# Mutating a minibinder against the arsenical resistance operon repressor

Target, the arsenical resistance operon repressor: MAQDFQLYEKKFKALADQKRLEIMYELCQRGQTCVCDLTEIFEMTQSKLSYHLKILLDAGLIVKETKGTWSYYDLNDAEVNNLLSEELCCIFRKTGKGSCC

Starting binder: DEEERRRRREEKIEVFVRFLKGFGKGSEEFIEEALVNIIDEEAARAILEAIERIKKASTKEDKLKGLAALVKLMALILA

In silico complex, binder last:
Amino acid sequence: MAQDFQLYEKKFKALADQKRLEIMYELCQRGQTCVCDLTEIFEMTQSKLSYHLKILLDAGLIVKETKGTWSYYDLNDAEVNNLLSEELCCIFRKTGKGSCC
Amino acid sequence: DEEERRRRREEKIEVFVRFLKGFGKGSEEFIEEALVNIIDEEAARAILEAIERIKKASTKEDKLKGLAALVKLMALILA
């Protein structure tokens, strides 16, 4: 708990899934996105999507904001930039832009 | 030996963190040397192959697939 090792292990587990990386990519492209749009984009049940979002949120890779009755998610740019090199962050960027990292 | 297992896992985590932060900055020589010292040869080869897959990937989808595979190997090695 006083050391970062357990937190890094949680981040590795969160990144170890192609679907979760795709979610991170979409958040990078779109910016803050509501959960309703994410279920449509990924054609997932809300419970399956929420499972992935919880893992990413607990790992600190995304952030959540509740606006009224809706939950909005966004990439945690500072954490992703701190964890991944610029070359790896480019995997998530739009062509010619570094907005996600 | 539980303490030793924890120490070895933390050492692996440090190498993996350095790798992710340094990917593409000419740190591959350091990573190869560190891998040989902390994990078995089969696991080290799998990681190196996953790295090459990311570098050779031409599409975003293949790069994401490669990154997920790389980190999945890291998580398995830590287990």

All structures and binding outcomes here are computed predictions, not measurements.

## Leu67Ile, Lys72Trp and Leu78His

Together, these mutations in binder helix 4 are predicted to weaken binding greatly. In the parent, Leu67 lies against target Leu21 and Phe92, Lys72 against target Ala16, and Leu78 against target Phe12. The candidate cannot be placed reliably on the target, so its contacts are unknown. Altered branching, added bulk or greater polarity could each be responsible. The starting design remains the parent.

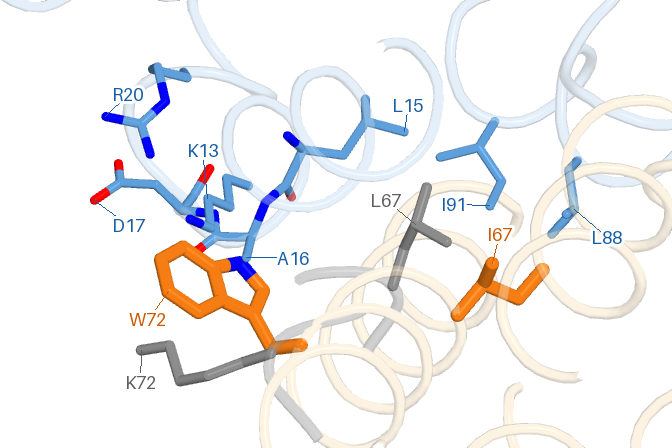
Lys72Trp and Leu67Ile overlaid on the parent's pose, with old side chains gray, new ones orange, and target residues including Ala16 and Ile91 blue. Only one of the repeated predictions is pictured each time, with dashes for its possible hydrogen bonds; the text counts only contacts that most of the models share.

## Val71Met

Val71Met, in helix 4, is expected to enhance affinity and is carried forward. Both side chains touch target Phe12, Leu15 and Ala16, but the longer, flexible methionine probably fills this nonpolar patch more completely. Binder Ile13 also gains contact with target Tyr8 and Phe12, suggesting that helix 1 settles closer.

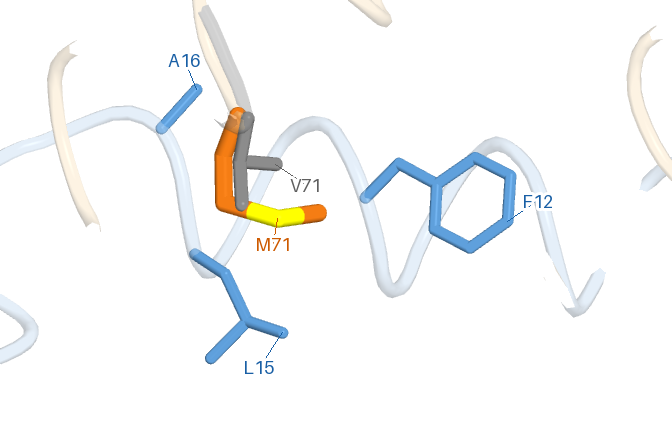
Val71Met beside target Phe12, Leu15 and Ala16.

## Glu10His, Lys60Leu and Lys63Arg

Predicted binding hardly changes with this trio, and the parent is kept. His10 in helix 1 still meets target Phe5, and Arg63 in helix 4 still meets target Ile91. Leu60 stays against target Tyr25 but gives up lysine's contact with Ile91 and its hydrogen bonds to the target backbone at Cys90 and Arg93. Those bonds seem dispensable, unless the other mutations compensate.

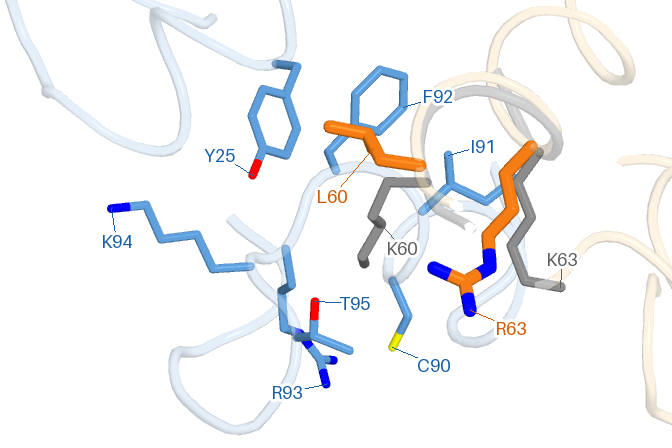
Lys60Leu and Lys63Arg near target Tyr25, Cys90, Ile91 and Arg93.

## Arg9Lys, Leu64Met and Ala79Gln

The modelled interface improves, making this candidate the new parent. Lys9 preserves the salt bridge from helix 1 to target Glu9 without arginine's close approach to target Lys13, which may relieve repulsion. In helix 4, Met64 trades target Phe92 for Leu21 while retaining Glu22, Tyr25 and Ile91. The binder's terminal residue 79 has no lasting contact in either form. No single mutation can be given the credit.

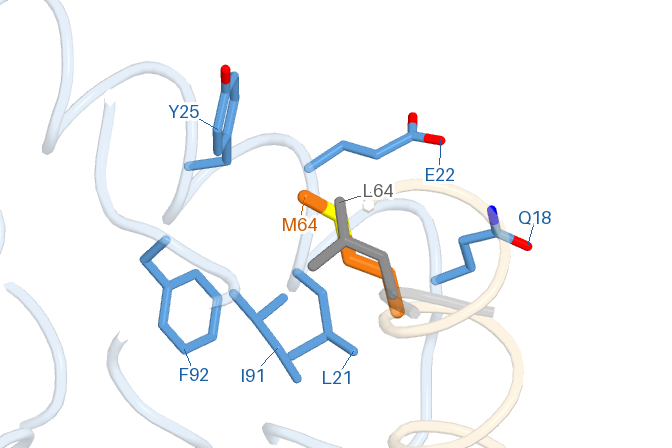
Leu64Met among target Leu21, Glu22, Tyr25, Ile91 and Phe92.

## Glu33Arg, Ile38Val and Lys60Arg

These mutations leave expected affinity about the same and are not retained. Binder positions 33 and 38, in helix 2, make no persistent contact with the target before or after. Arg60 keeps the positive charge and the contact with target Tyr25, adds contact with Ile91, and hydrogen-bonds to the target backbone at Ile91 and Arg93 instead of Cys90 and Arg93.

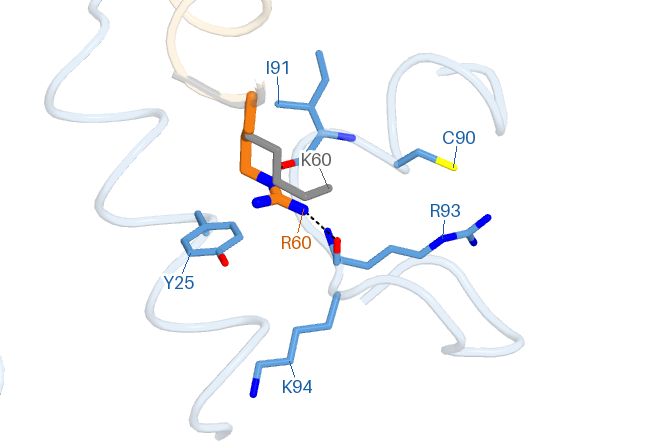
Lys60Arg with target Tyr25, Cys90, Ile91 and Arg93.

## Thr59Lys, Glu61Ser and Met71Leu

This combination is predicted to diminish binding, so the parent stands. Binder loop position 59 remains uninvolved, and position 61 only grazes target Gln18 either way. Leu71 reaches the same target residues as methionine, but binder Ile13 loses target Phe12. Position 71 is the likeliest cause, being the only one of the three firmly in the interface.

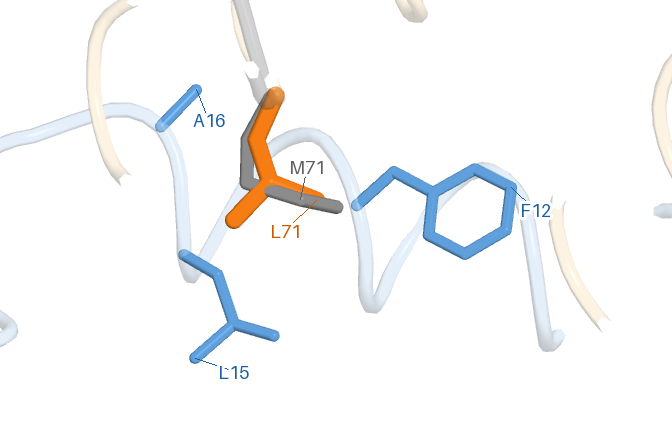
Met71Leu against target Phe12, Leu15 and Ala16.

## Glu10Val, Leu20Gly and Lys72Leu

Affinity is expected to fall sharply, and the candidate is dropped. In the parent, Glu10 touches target Phe5 and Lys72 brushes target Ala16. Leu20, in helix 1, rests against target Phe12 and Leu84 and forms a backbone hydrogen bond with Ser85. Glycine removes that hydrophobic side chain and may loosen the helix, but with no dependable model of the new complex, this remains conjecture.

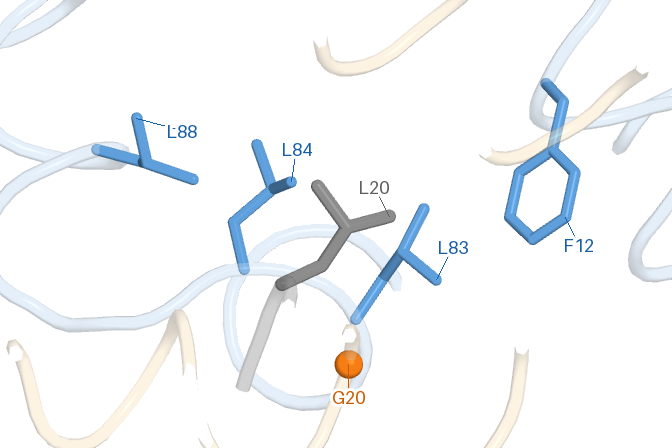
Leu20Gly overlaid on the parent's pose, near target Phe12, Leu83, Leu84 and Leu88.

## Val17Ala

Val17Ala has little effect on predicted binding, and valine stays. From helix 1, valine reaches target Met1, Tyr8 and Phe12, whereas the smaller alanine reaches only Tyr8. A new hydrogen bond from binder Lys21 to the backbone of target Asn81 may offset the lost packing.

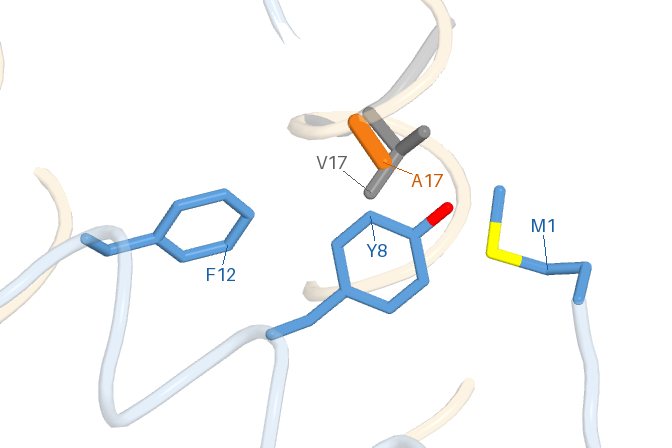
Val17Ala beside target Met1, Tyr8 and Phe12.

## Phe16Leu, Lys65Asn and Leu78Gln

With these mutations the modelled interface deteriorates, and none is kept. Asn65 hydrogen-bonds to target Gln18, which lysine simply leans against. Leu16 in helix 1 and Gln78 in helix 4 both still touch target Phe12. However, one has lost its aromatic ring and the other has become polar, so they may enclose that phenylalanine less well.

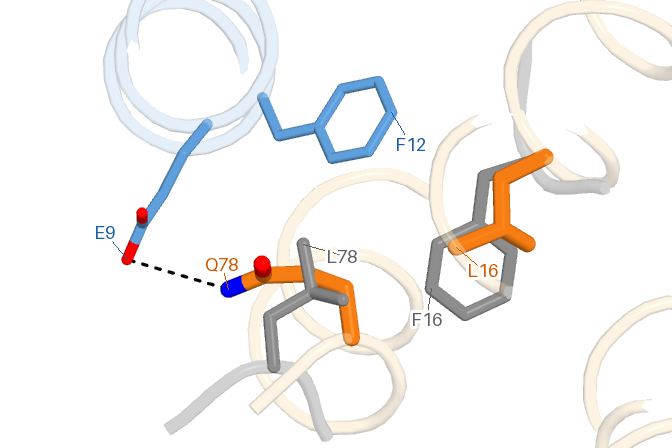
Leu78Gln and Phe16Leu with target Glu9 and Phe12.

## Gly24Ala, Glu61Pro and Lys72Arg

This set is expected to reduce affinity and is discarded. Ala24, in a binder loop, makes fuller contact with target Glu87, the backbone of Pro61 hydrogen-bonds to target Gln18, and Arg72, like lysine, only skims target Ala16. These local contacts do not explain the decline. Replacing a loop glycine or introducing a helical proline may shift the backbone, consistent with binder Ile13 losing target Phe12.

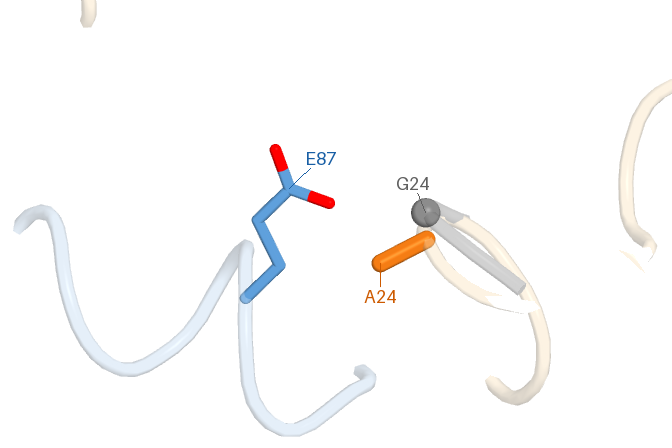
Gly24Ala next to target Glu87.

## Lys60Arg

Alone, Lys60Arg is predicted to leave binding essentially unchanged, so the parent keeps lysine. Arginine retains target Tyr25, adds Ile91, and hydrogen-bonds to the target backbone at Ile91 in place of Cys90 and Arg93, apparently an even exchange. Binder Glu14 and Val17 lose target Met1, which suggests that those contacts matter little.

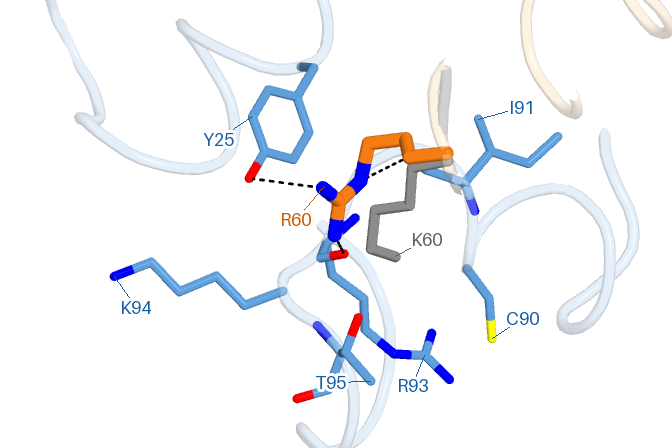
Lys60Arg near target Tyr25, Cys90, Ile91 and Arg93.

## Gly24Arg, Lys65His and Ala68Lys

The modelled interface deteriorates severely, leaving the parent in place. Arg24 remains marginal to target Glu87, while His65 largely withdraws from target Gln18. Ala68 in helix 4 fits against target Asp17 and Gln18, whereas Lys68 touches Asp17 and Leu21 without forming a salt bridge. A long, charged side chain may crowd this close approach, although its effect is not isolated.

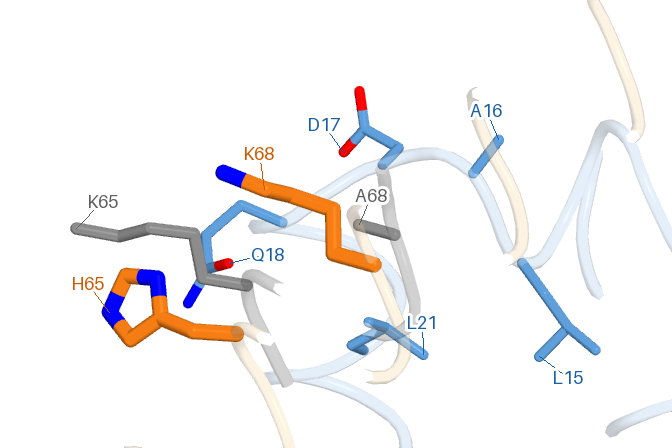
Ala68Lys and Lys65His beside target Asp17, Gln18 and Leu21.

## Met71Leu

By itself, Met71Leu is predicted to weaken binding, and methionine is retained. Leucine still meets target Phe12, Leu15 and Ala16, yet binder Ile13 again loses target Phe12, and binder Glu14 loses target Met1 and Phe5. Hydrophobicity alone seems insufficient here: unbranched methionine probably fits in a way that branched leucine and valine cannot.

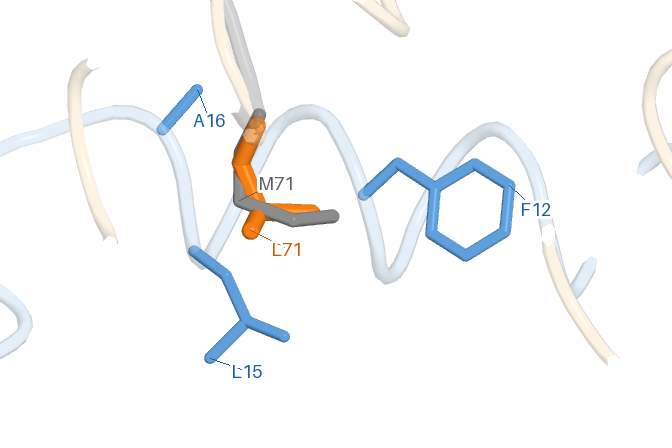
Met71Leu with target Phe12, Leu15 and Ala16.

## Val17Asp, Leu20Tyr and Met64His

These mutations are expected to reduce affinity greatly and are rejected. Asp17 hydrogen-bonds to target Tyr8 but forfeits valine's nonpolar contacts. Tyr20 moves to target Leu88, abandoning Phe12, Leu84 and the backbone bond with Ser85. His64 keeps methionine's partners except target Glu22. The salt bridge from binder Lys9 to target Glu9 also disappears, suggesting that added charge and bulk displace helix 1.

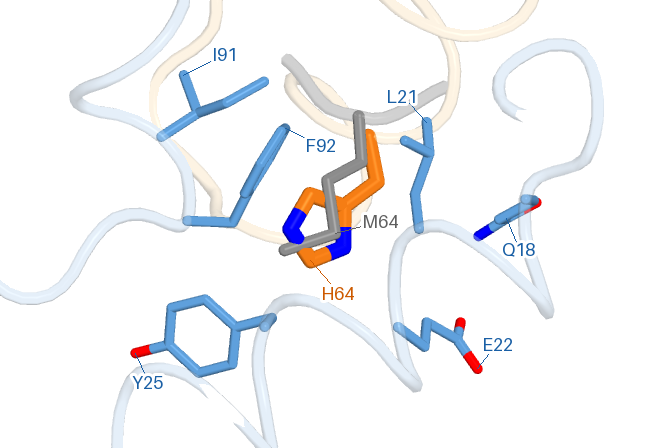
Met64His among target Leu21, Glu22, Tyr25 and Ile91.

## Met64Ile

Predicted affinity holds roughly steady with Met64Ile, and the parent is unchanged. Isoleucine keeps target Leu21 and Tyr25 but no longer reaches Glu22 or Ile91. Nearby, binder Leu67 regains target Phe92, so the hydrophobic packing appears to be redistributed at little cost.

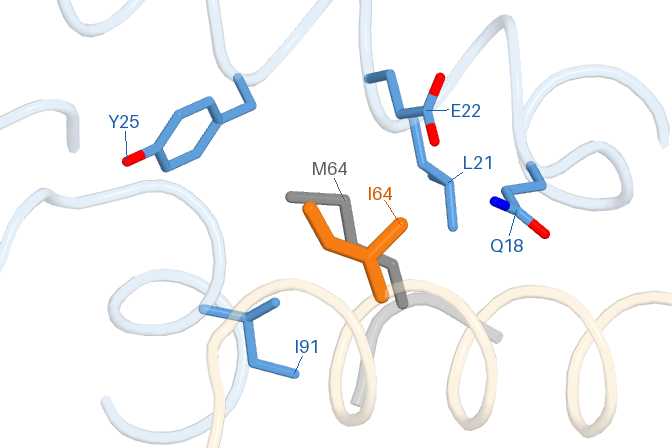
Met64Ile near target Leu21, Glu22, Tyr25 and Ile91.

## Glu10Asp, Lys60Arg and Leu78Arg

This trio is predicted to diminish binding steeply and is set aside. Asp10 still touches target Phe5, and Arg60, neutral when tried alone, still meets target Tyr25. Arg78 gains a salt bridge with target Glu9 but leaves Phe12 and approaches the positive charge of target Lys13. Repulsion and lost hydrophobic cover plausibly outweigh the new ion pair, in keeping with the earlier candidates carrying histidine or glutamine here.

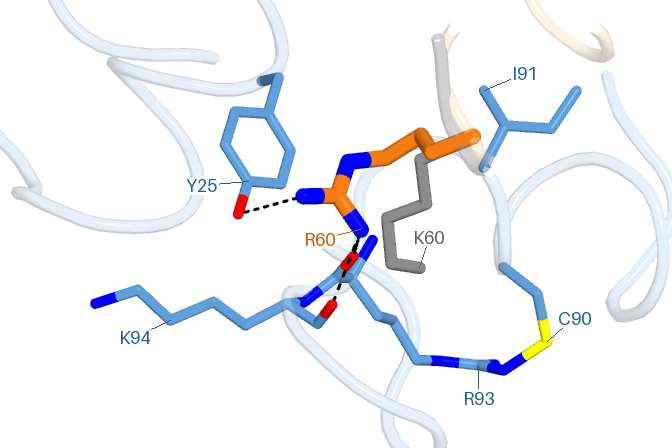
Lys60Arg beside target Tyr25, Ile91 and Arg93.

## Ile39Leu, Met64Ile and Ala75Val

Together these mutations are predicted to boost binding, and all are carried forward. Binder loop position 39 has no stable contact in either form, and Ile64 again meets target Leu21 and Tyr25. In helix 4, Ala75 scarcely reaches target Lys13, whereas valine sits against both Phe12 and Lys13. Since Met64Ile alone is neutral, this added packing is the likeliest explanation, though Ala75Val is not tested separately.

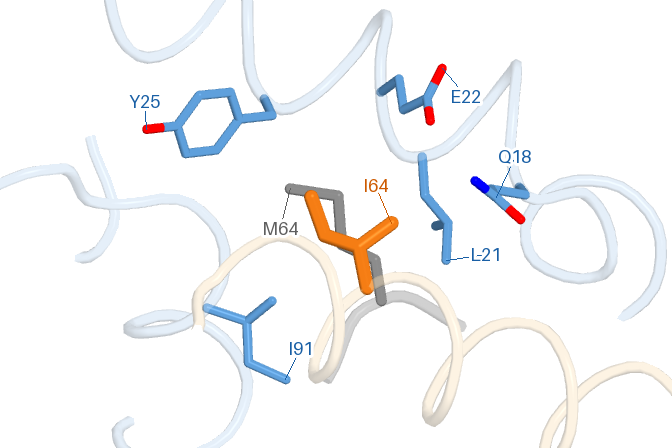
Met64Ile with target Gln18, Leu21, Glu22, Tyr25 and Ile91.

## What the target wants from a binder

The last candidate is the best overall, with predicted binding far stronger than at the start. It carries Arg9Lys, Ile39Leu, Leu64Ile, Val71Met, Ala75Val and Ala79Gln.

Final binder: DEEERRRRKEEKIEVFVRFLKGFGKGSEEFIEEALVNILDEEAARAILEAIERIKKASTKEDKIKGLAALMKLMVLILQ

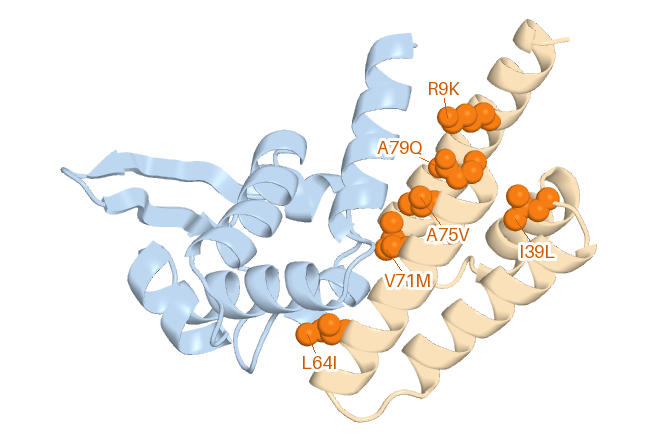
The final complex, with the target pale blue, the binder pale orange and side chains that differ from the start as orange spheres.

The predictions favor a nonpolar enclosure around target Phe12, built from binder Ile13, Phe16, Val17 and Leu20 in helix 1 and Met71, Val75 and Leu78 in helix 4. Methionine at 71 is the best-supported preference, surpassing valine and leucine in single-mutation comparisons. A second hydrophobic patch, target Leu21, Tyr25, Ile91 and Phe92, suits binder Leu67 with either methionine or isoleucine at 64.

Around these patches, binder Lys9 pairs with target Glu9, and the backbones of binder Leu20 and Phe23 hydrogen-bond to target Ser85. Binder position 60 tolerates lysine, arginine or leucine, and position 17 accepts alanine.

The predictions disfavor polar or charged residues at binder position 78, aspartate at 17, glycine or tyrosine at 20, and lysine in place of the small Ala68. These cautions are inferences, because each comes from candidates with several mutations.